The target is a predicted RNA-binding protein containing a PUA-like domain, from Acidobacteriota, and the binder is a nanobody. Residues are numbered sequentially along each chain.

Target sequence: MPYLLKSEPDKYSYDDLLRDGETTWDGIKNNQALIYLRNMKKGEKLVIYHSNVGKAAIGTASVVSNGTDPDDPKTPIVRIKPGKRLKREKTLDDLRNSPLFTDSLLFRQFRLSVVPITDEQYDWLVHG
Starting binder sequence: EVQLVESGGGLVQAGGSLRLSCVASGITSLSAHMAWYRQPPGNERDWVATIFNSDTDSADSVKGRFTVSRDNAKNTLYLQMNSLEPEDTATYYCWDLKYQIWGQGTLVTVSS

The predicted pose of the binder on its target:
């Protein structure tokens, strides 16, 4: 199952991810977001979405590993690596105008920073 | 076509319990990823609890009182609600993460 990951570009941008080559996706405290993170599998498809400023899907990523911190077992240690910058960014307005996202958690829960998406939604973000 | 139908709502006294059911049709087995939401009168729809594979978690406001579970043989998702409070009054919706579809909702009213 693919996921959309929100990041504020002033704090951690897609360019930062490209520069780093791999990072731990951390700072998540929301119980709903944590259950999604705990269930990510190696090789799972990701889309990085810039929130707050320049609200758009920017590029792809993938899960490298998912581990457990023995001192905090509810908070996973998820490592990701960048894929490719999208040929065309998909803005928040583009998503609003897409019938694929009508009932998406992206709009129903705007504060949710780890958003499960369908394979069809992923394909549209990447290729549409 | 996959459809979700909630039931088990009604009027209950504060401190009471209810079990909500969400029956899925149009599929051979329940999706591994399902959730309960609620919409209090005049408010937005809020997350209540998620079952994701064998993992479960819930919103802090209901943790310890509400438990999500499923019966795959019956294609049914459950929400066990204990120690109900008037603030739990809402229409409860089940949501399938895979198909991104909502049920019609079931009303729960908790009286003081």
């Amino acid at each position: 199952m693919p996921y959309l990951l929100k990041s504020e570009p002033d704090k951690y941008s897609y360019d930062d991810l490209l520069r780093d080559g791999e990072t731990t996706w951390d700072g998540i405290k929301n119980n709903q977001a944590l259950i999604y993170l705990r269930n990510m599998k190696k090789g799972e498809k990701l889309v990085i979405y810039h929130s707050n400023v320049g609200k758009a899907a920017i590029g792809t990523a993938s899960v490298v590993s998912n581990g457990t911190d023995p001192d905090d077992p509810k908070t996973p240690i998820v490592r990701i690596k960048p894929g490719k910058r999208l040929k065309r960014e998909k803005t928040l307005d583009d998503l609003r105008n897409s019938p694929l996202f009508t009932d998406s958690l992206l709009f129903r829960q705007f504060r949710l920073s780890v958003v499960p998406i369908t394979d069809e939604q992923y394909d549209w973000l990447v290729h549409g | 076509e996959v459809q979700l139908v909630e039931s088990g709502g009604g009027l209950v006294q504060a401190g009471g319990s209810l079990r909500l059911s969400c029956v899925a049709s149009g599929i051979t087995s329940l999706s591994a990823h399902m959730a309960w939401y609620r919409q209090p009168p005049g408010n937005e729809r809020d997350w209540v609890a998620t079952i994701f594979n064998s993992d479960t978690d819930s919103a802090d406001s209901v943790k310890g009182r509400f438990t999500v579970s499923r019966d795959n043989a019956k294609n049914t998702l459950y929400l066990q609600m204990n120690s109900l409070e008037p603030e739990d009054t809402a229409t409860y919706y089940c949501w399938d993460l895979k198909y991104q579809i909502w049920g019609q909702g079931t009303l729960v009213t908790v009286s003081s």

Every structure and every outcome here is a prediction model's reading of the interface, not a laboratory result.

In trial 1, the change was D55L. The binder's D55 lay against the target's I35, formed a salt bridge with R38 and hydrogen-bonded to N39. In terms of binding, D55L was predicted to be a large step backward from the current lead, the starting design. L55 still met I35, but the salt bridge and hydrogen bond were gone. Leucine carries no charge and cannot hydrogen-bond through its side chain, which probably explains the loss.

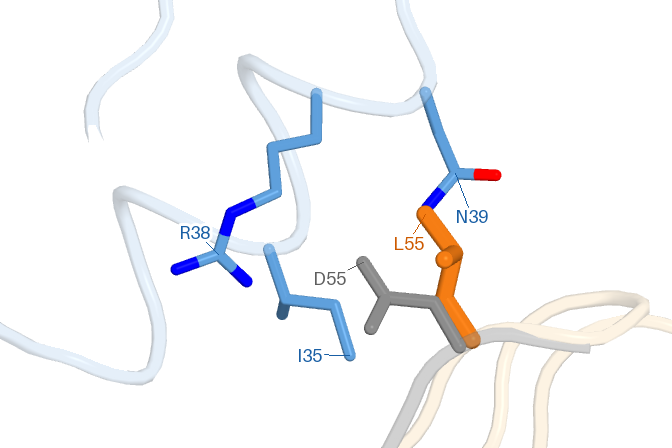
Close-up of D55L, with the old side chain gray, the new one orange, and the target's I35, R38 and N39 blue. Dashes in these pictures mark polar contacts in a single prediction; some don't hold up in repeat predictions, and the text doesn't count them.

Trial 2 joined W95H + Q100I, still on the starting design. W95 sat against the target's L105, while Q100 touched T118 and hydrogen-bonded to Q121. The double variant's predicted affinity for the target decreased greatly. The model did not settle on a reliable placement for either new side chain, so the contacts cannot say which change did the harm. One plausible factor is that isoleucine cannot replace glutamine's hydrogen bond.

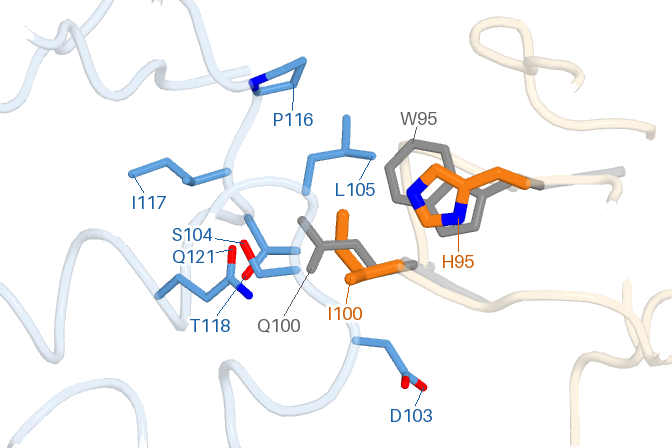
Close-up of W95H + Q100I, with the target's D103, S104, L105, P116, I117, T118 and Q121.

Trial 3 paired N53Y + D55T. The binder's N53 only grazed the target's N39; D55 had the contacts we have just met, to I35, R38 and N39. Binding to the target was what we examined, and the predicted result was a large loss relative to the current lead. Neither new residue was placed with confidence. Threonine is uncharged and so cannot keep the salt bridge to R38, a likely part of the problem, but tyrosine's share is unknown.

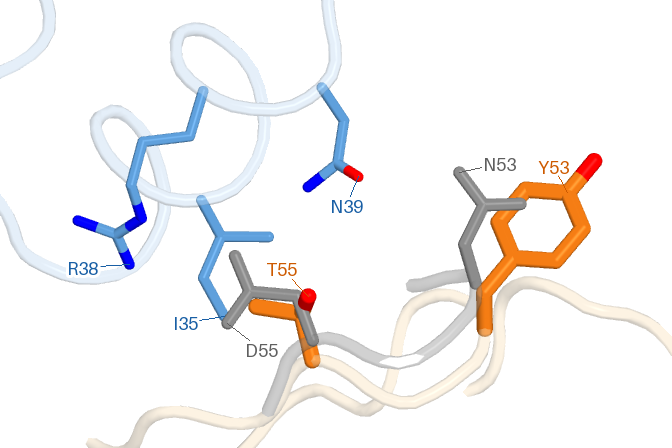
Close-up of N53Y + D55T, with the target's I35, R38 and N39.

Trial 4 tried D55N + K98E. Asparagine is close to aspartate in size but neutral. K98, for its part, came only marginally near the target's T118. The predicted affinity call for D55N + K98E was a steep decline from the current lead. N55 kept I35 and the hydrogen bond to N39 but lost the salt bridge with R38, and E98 stayed at the margin, as K98 had. The missing charge pair is the likeliest reason, though the two changes were not separated.

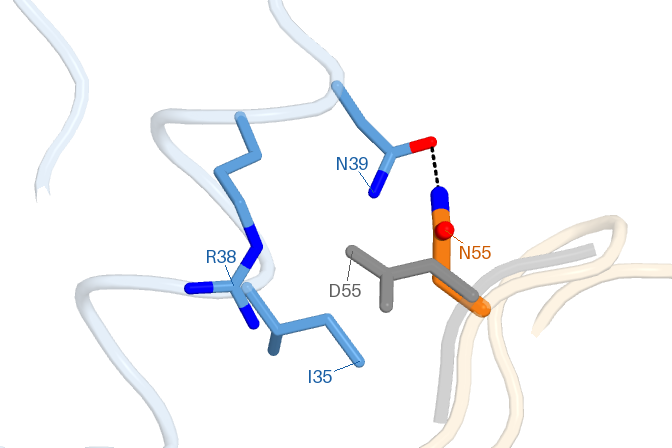
Close-up of D55N, with the target's I35, R38 and N39.

Trial 5 combined T50S + D57Y. T50 rested on the target's I35. D57 touched N31 and I35 and made salt bridges with R38 and K74. Our model suggested that the pair strongly hindered recognition of the target. S50 held no lasting contact, and Y57 kept only I35. The binder's W102 gained contacts with D103 and L105, evidently not enough to compensate. Losing a negative charge beside two positive target residues probably hurt, but serine may have contributed too.

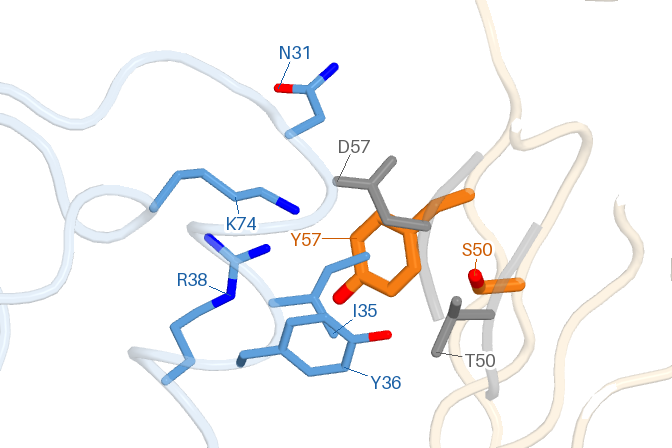
Close-up of T50S + D57Y, with the target's N31, I35, Y36, R38 and K74.

Trial 6 took position 50 alone, with T50R. Again, the residue being replaced was the threonine against the target's I35. When T50R was modeled, the complex with the target was predicted to be heavily destabilized. No dependable position emerged for R50, so there are no new contacts to interpret. Arginine is much larger than threonine and charged, which may suit a spot beside isoleucine poorly.

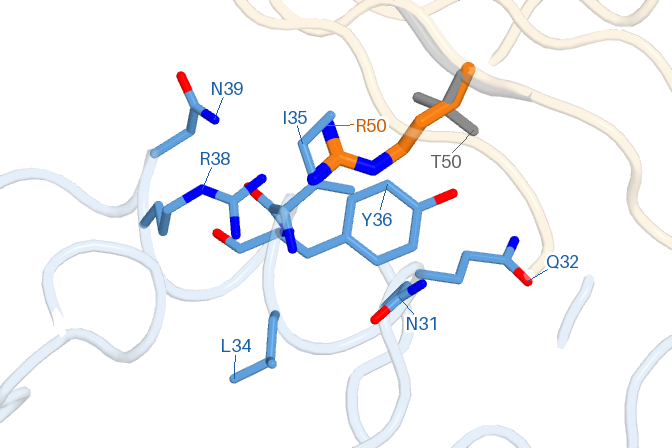
Close-up of T50R, laid onto the earlier design's pose, with the target's N31, Q32, L34, I35, Y36, R38 and N39.

Trial 7 was N53Y + S58H. N53 had its slight brush with the target's N39, and S58 hydrogen-bonded to N31 through its backbone. In terms of binding, the pair was predicted to be far behind the current lead. Neither new side chain could be placed reliably. Both are bulkier than what they replaced, so crowding is possible, but the contacts do not establish it.

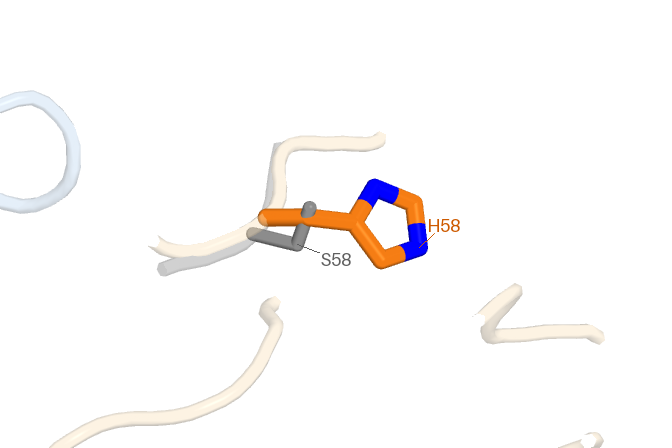
Close-up of S58H, where no target residue is near enough to be drawn.

Trial 8 was a single change, H33L. H33 touched one target residue, M1. The H33L variant's predicted affinity for the target increased, a clear gain though not labeled a large one. L33 kept M1 and added Y36 and P116. Leucine is nonpolar where histidine is polar, which probably suits this largely nonpolar patch. H33L was carried forward, and the design holding it became the current lead.

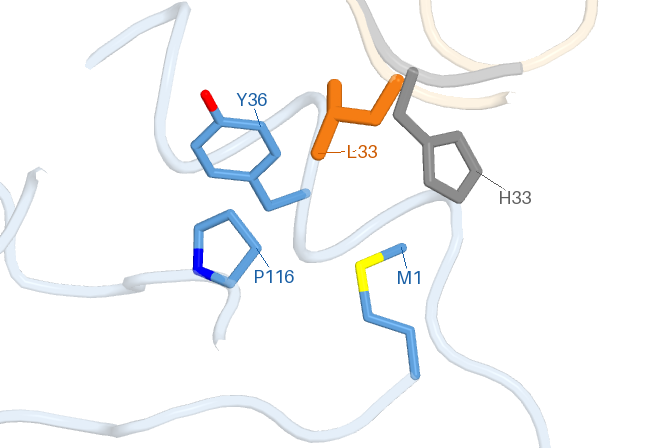
Close-up of H33L, with the target's M1, Y36 and P116.

Trial 9, built on that lead, was F52S + Q100T. F52 spread across the target's M1, I35, Y36 and N39, and Q100 lay against T118. We examined binding to the target, and the prediction was a loss relative to the current lead, plain rather than large. S52 only skimmed I35 and N39, and T100 had just weak contact with D103 and T118. Serine is small and polar, so lost nonpolar contact is a reasonable explanation, with Q100T's part unresolved.

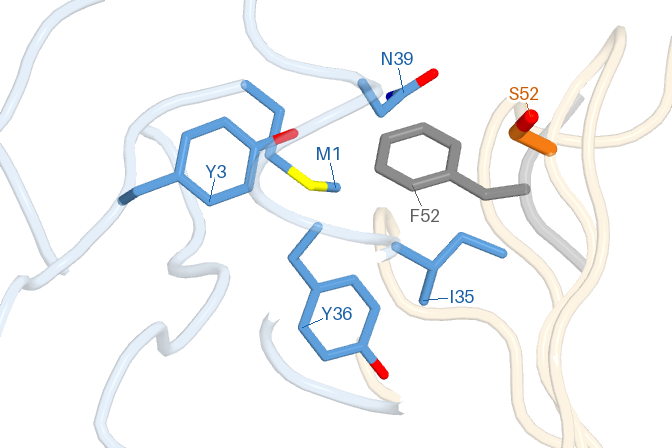
Close-up of F52S, with the target's M1, Y3, I35, Y36 and N39.

Trial 10 paired T50H + N53G. T50 still sat on the target's I35, and N53 still only grazed N39. The predicted affinity call was a large decline from the current lead. H50 hydrogen-bonded to Q32 and touched Y36, but I35 was lost, and so were the binder's Y37 hydrogen bonds to Q32 and Q109. G53 had no lasting contact. The larger histidine may have disturbed its neighbors, although glycine cannot be excluded.

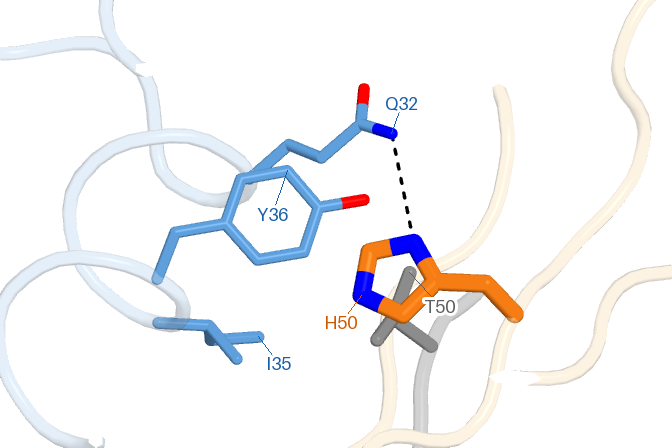
Close-up of T50H, with the target's Q32, I35 and Y36.

Trial 11 returned to position 55 with D55S, giving up the aspartate that engaged the target's I35, R38 and N39. Our model suggested that D55S hindered recognition of the target, by a plain margin. S55 kept only faint contact with I35 and N39, and the salt bridge to R38 disappeared. Serine is shorter and uncharged, which fits the result.

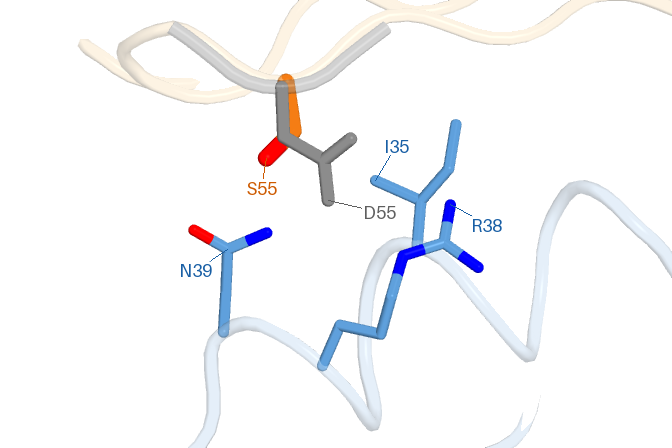
Close-up of D55S, with the target's I35, R38 and N39.

Trial 12 was T50I, a nonpolar replacement for the threonine on the target's I35. When T50I was modeled, the complex was predicted to be destabilized, plainly but not drastically. I50 met Q32 and Y36 instead of I35. Elsewhere, L33 lost M1 and Y37 lost its hydrogen bond to Q32, despite new hydrogen bonds from N53 to N39 and W102 to D103. Isoleucine's extra bulk may have shifted the local fit.

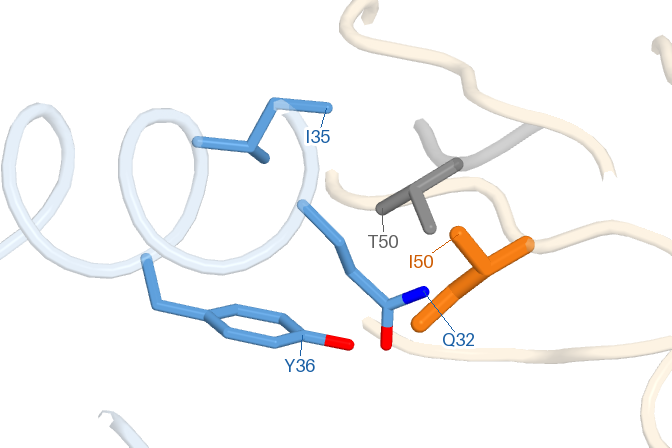
Close-up of T50I, with the target's Q32, I35 and Y36.

Trial 13 joined L33M + F52L. L33 touched the target's M1, Y36 and P116; F52 touched M1, I35, Y36 and N39. In terms of binding, the pair was predicted to be neither a gain nor a loss, so the current lead stood. M33 kept all three contacts. L52 kept only N39, while the binder's T56 gained a backbone hydrogen bond to R38. All the side chains involved are nonpolar, which may be why little changed.

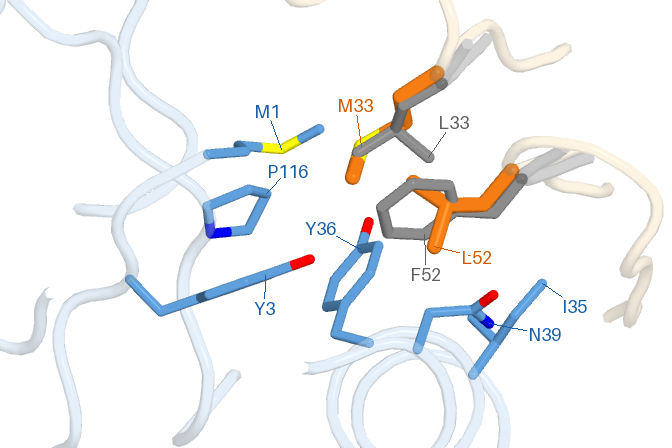
Close-up of L33M + F52L, with the target's M1, Y3, I35, Y36, N39 and P116.

Trial 14 was F52Y, which adds a hydroxyl to the ring lying across the target's M1, I35, Y36 and N39. The F52Y variant's predicted affinity was maintained, and the current lead stayed. Y52 held all four contacts and gained a hydrogen bond to Y3. The contacts alone do not explain why that brought no benefit.

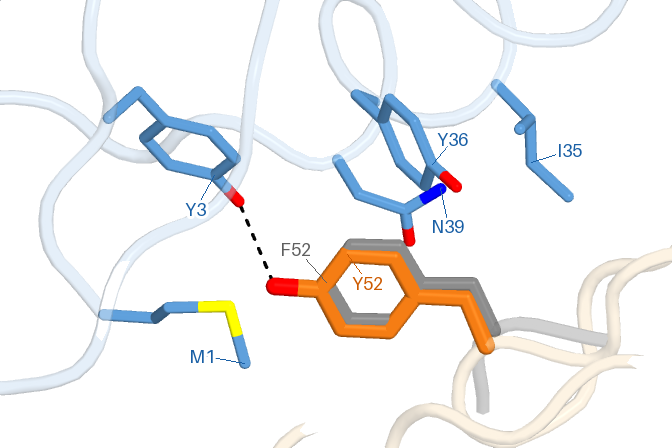
Close-up of F52Y, with the target's M1, Y3, I35, Y36 and N39.

Trial 15 was F52I + L97F. F52 had the same four target contacts, and L97 rested on M1 and P116. For binding to the target, the predicted result was a plain gain over the current lead. I52 kept I35, Y36 and N39 but gave up M1. F97 kept M1 and P116 and added I117 and T118, and T56 again gained its backbone hydrogen bond to R38. Phenylalanine's larger nonpolar surface may have helped, but the credit cannot be divided. Both changes were carried forward alongside H33L.

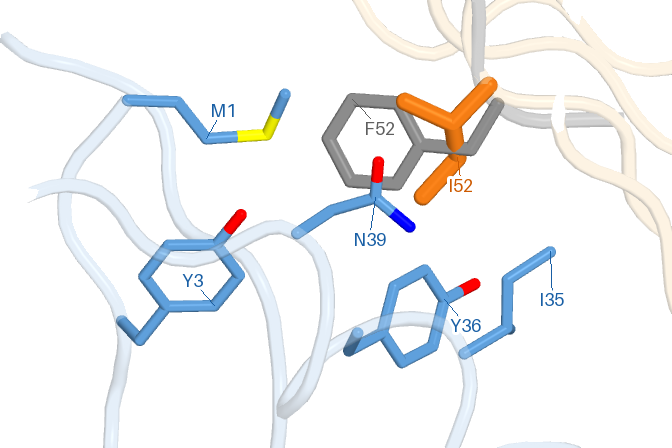
Close-up of F52I, with the target's M1, Y3, I35, Y36 and N39.

Trial 16 applied L33I + D57N to this newer lead. L33 touched the target's M1, Y36 and P116; D57 touched N31 and I35 and paired with R38. The predicted affinity call was a large decline from the current lead. I33 lost P116. N57 kept N31 and I35, and its side chain hydrogen-bonded to N31's backbone, but the salt bridge was gone. Losing that charge pair is a likely cause, with L33I a possible contributor.

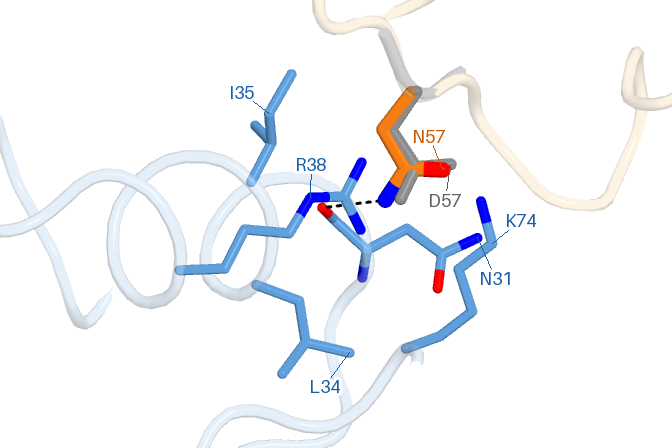
Close-up of D57N, with the target's N31, L34, I35, R38 and K74.

That was the last trial, and the overall best was the design from trial 15, carrying H33L, F52I and L97F. It was predicted to bind far better than the starting design.

Final binder sequence: EVQLVESGGGLVQAGGSLRLSCVASGITSLSALMAWYRQPPGNERDWVATIINSDTDSADSVKGRFTVSRDNAKNTLYLQMNSLEPEDTATYYCWDFKYQIWGQGTLVTVSS

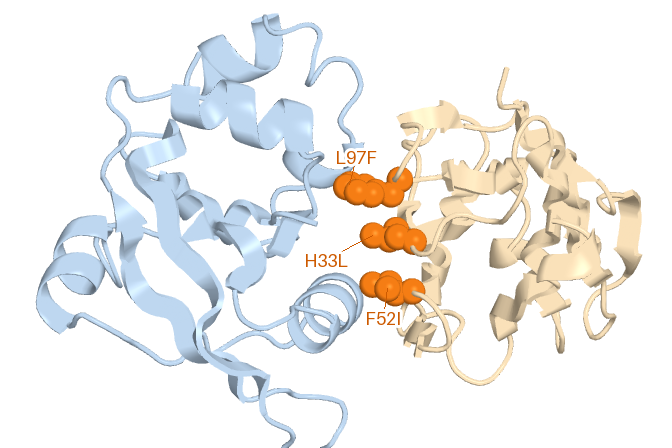
The whole final complex, with the target pale blue, the binder pale orange, and the side chains that differ from the start shown as orange spheres.

So what does this target want from a binder? The predictions favored negative charge facing the target's R38. At position 55, leucine, serine, asparagine and threonine all fell short of aspartate, the last two in paired changes. Position 57 pointed the same way, though both of its replacements came with partners. Keep both aspartates.

Position 50 favored threonine against I35: arginine and isoleucine lost ground alone, as did serine and histidine in pairs. Avoid bulk there, even nonpolar bulk.

Near M1, Y36 and P116, position 33 favored a nonpolar side chain. Leucine beat histidine outright, and methionine looked tolerable. Position 52 accepted several sizable, mostly nonpolar side chains, while serine appeared in a losing pair. At position 97, phenylalanine is promising but was never tested apart from F52I. Finally, be wary of N53Y, W95H, Q100I and S58H: each appeared only in losing pairs, so the doubt is real but the blame is unassigned.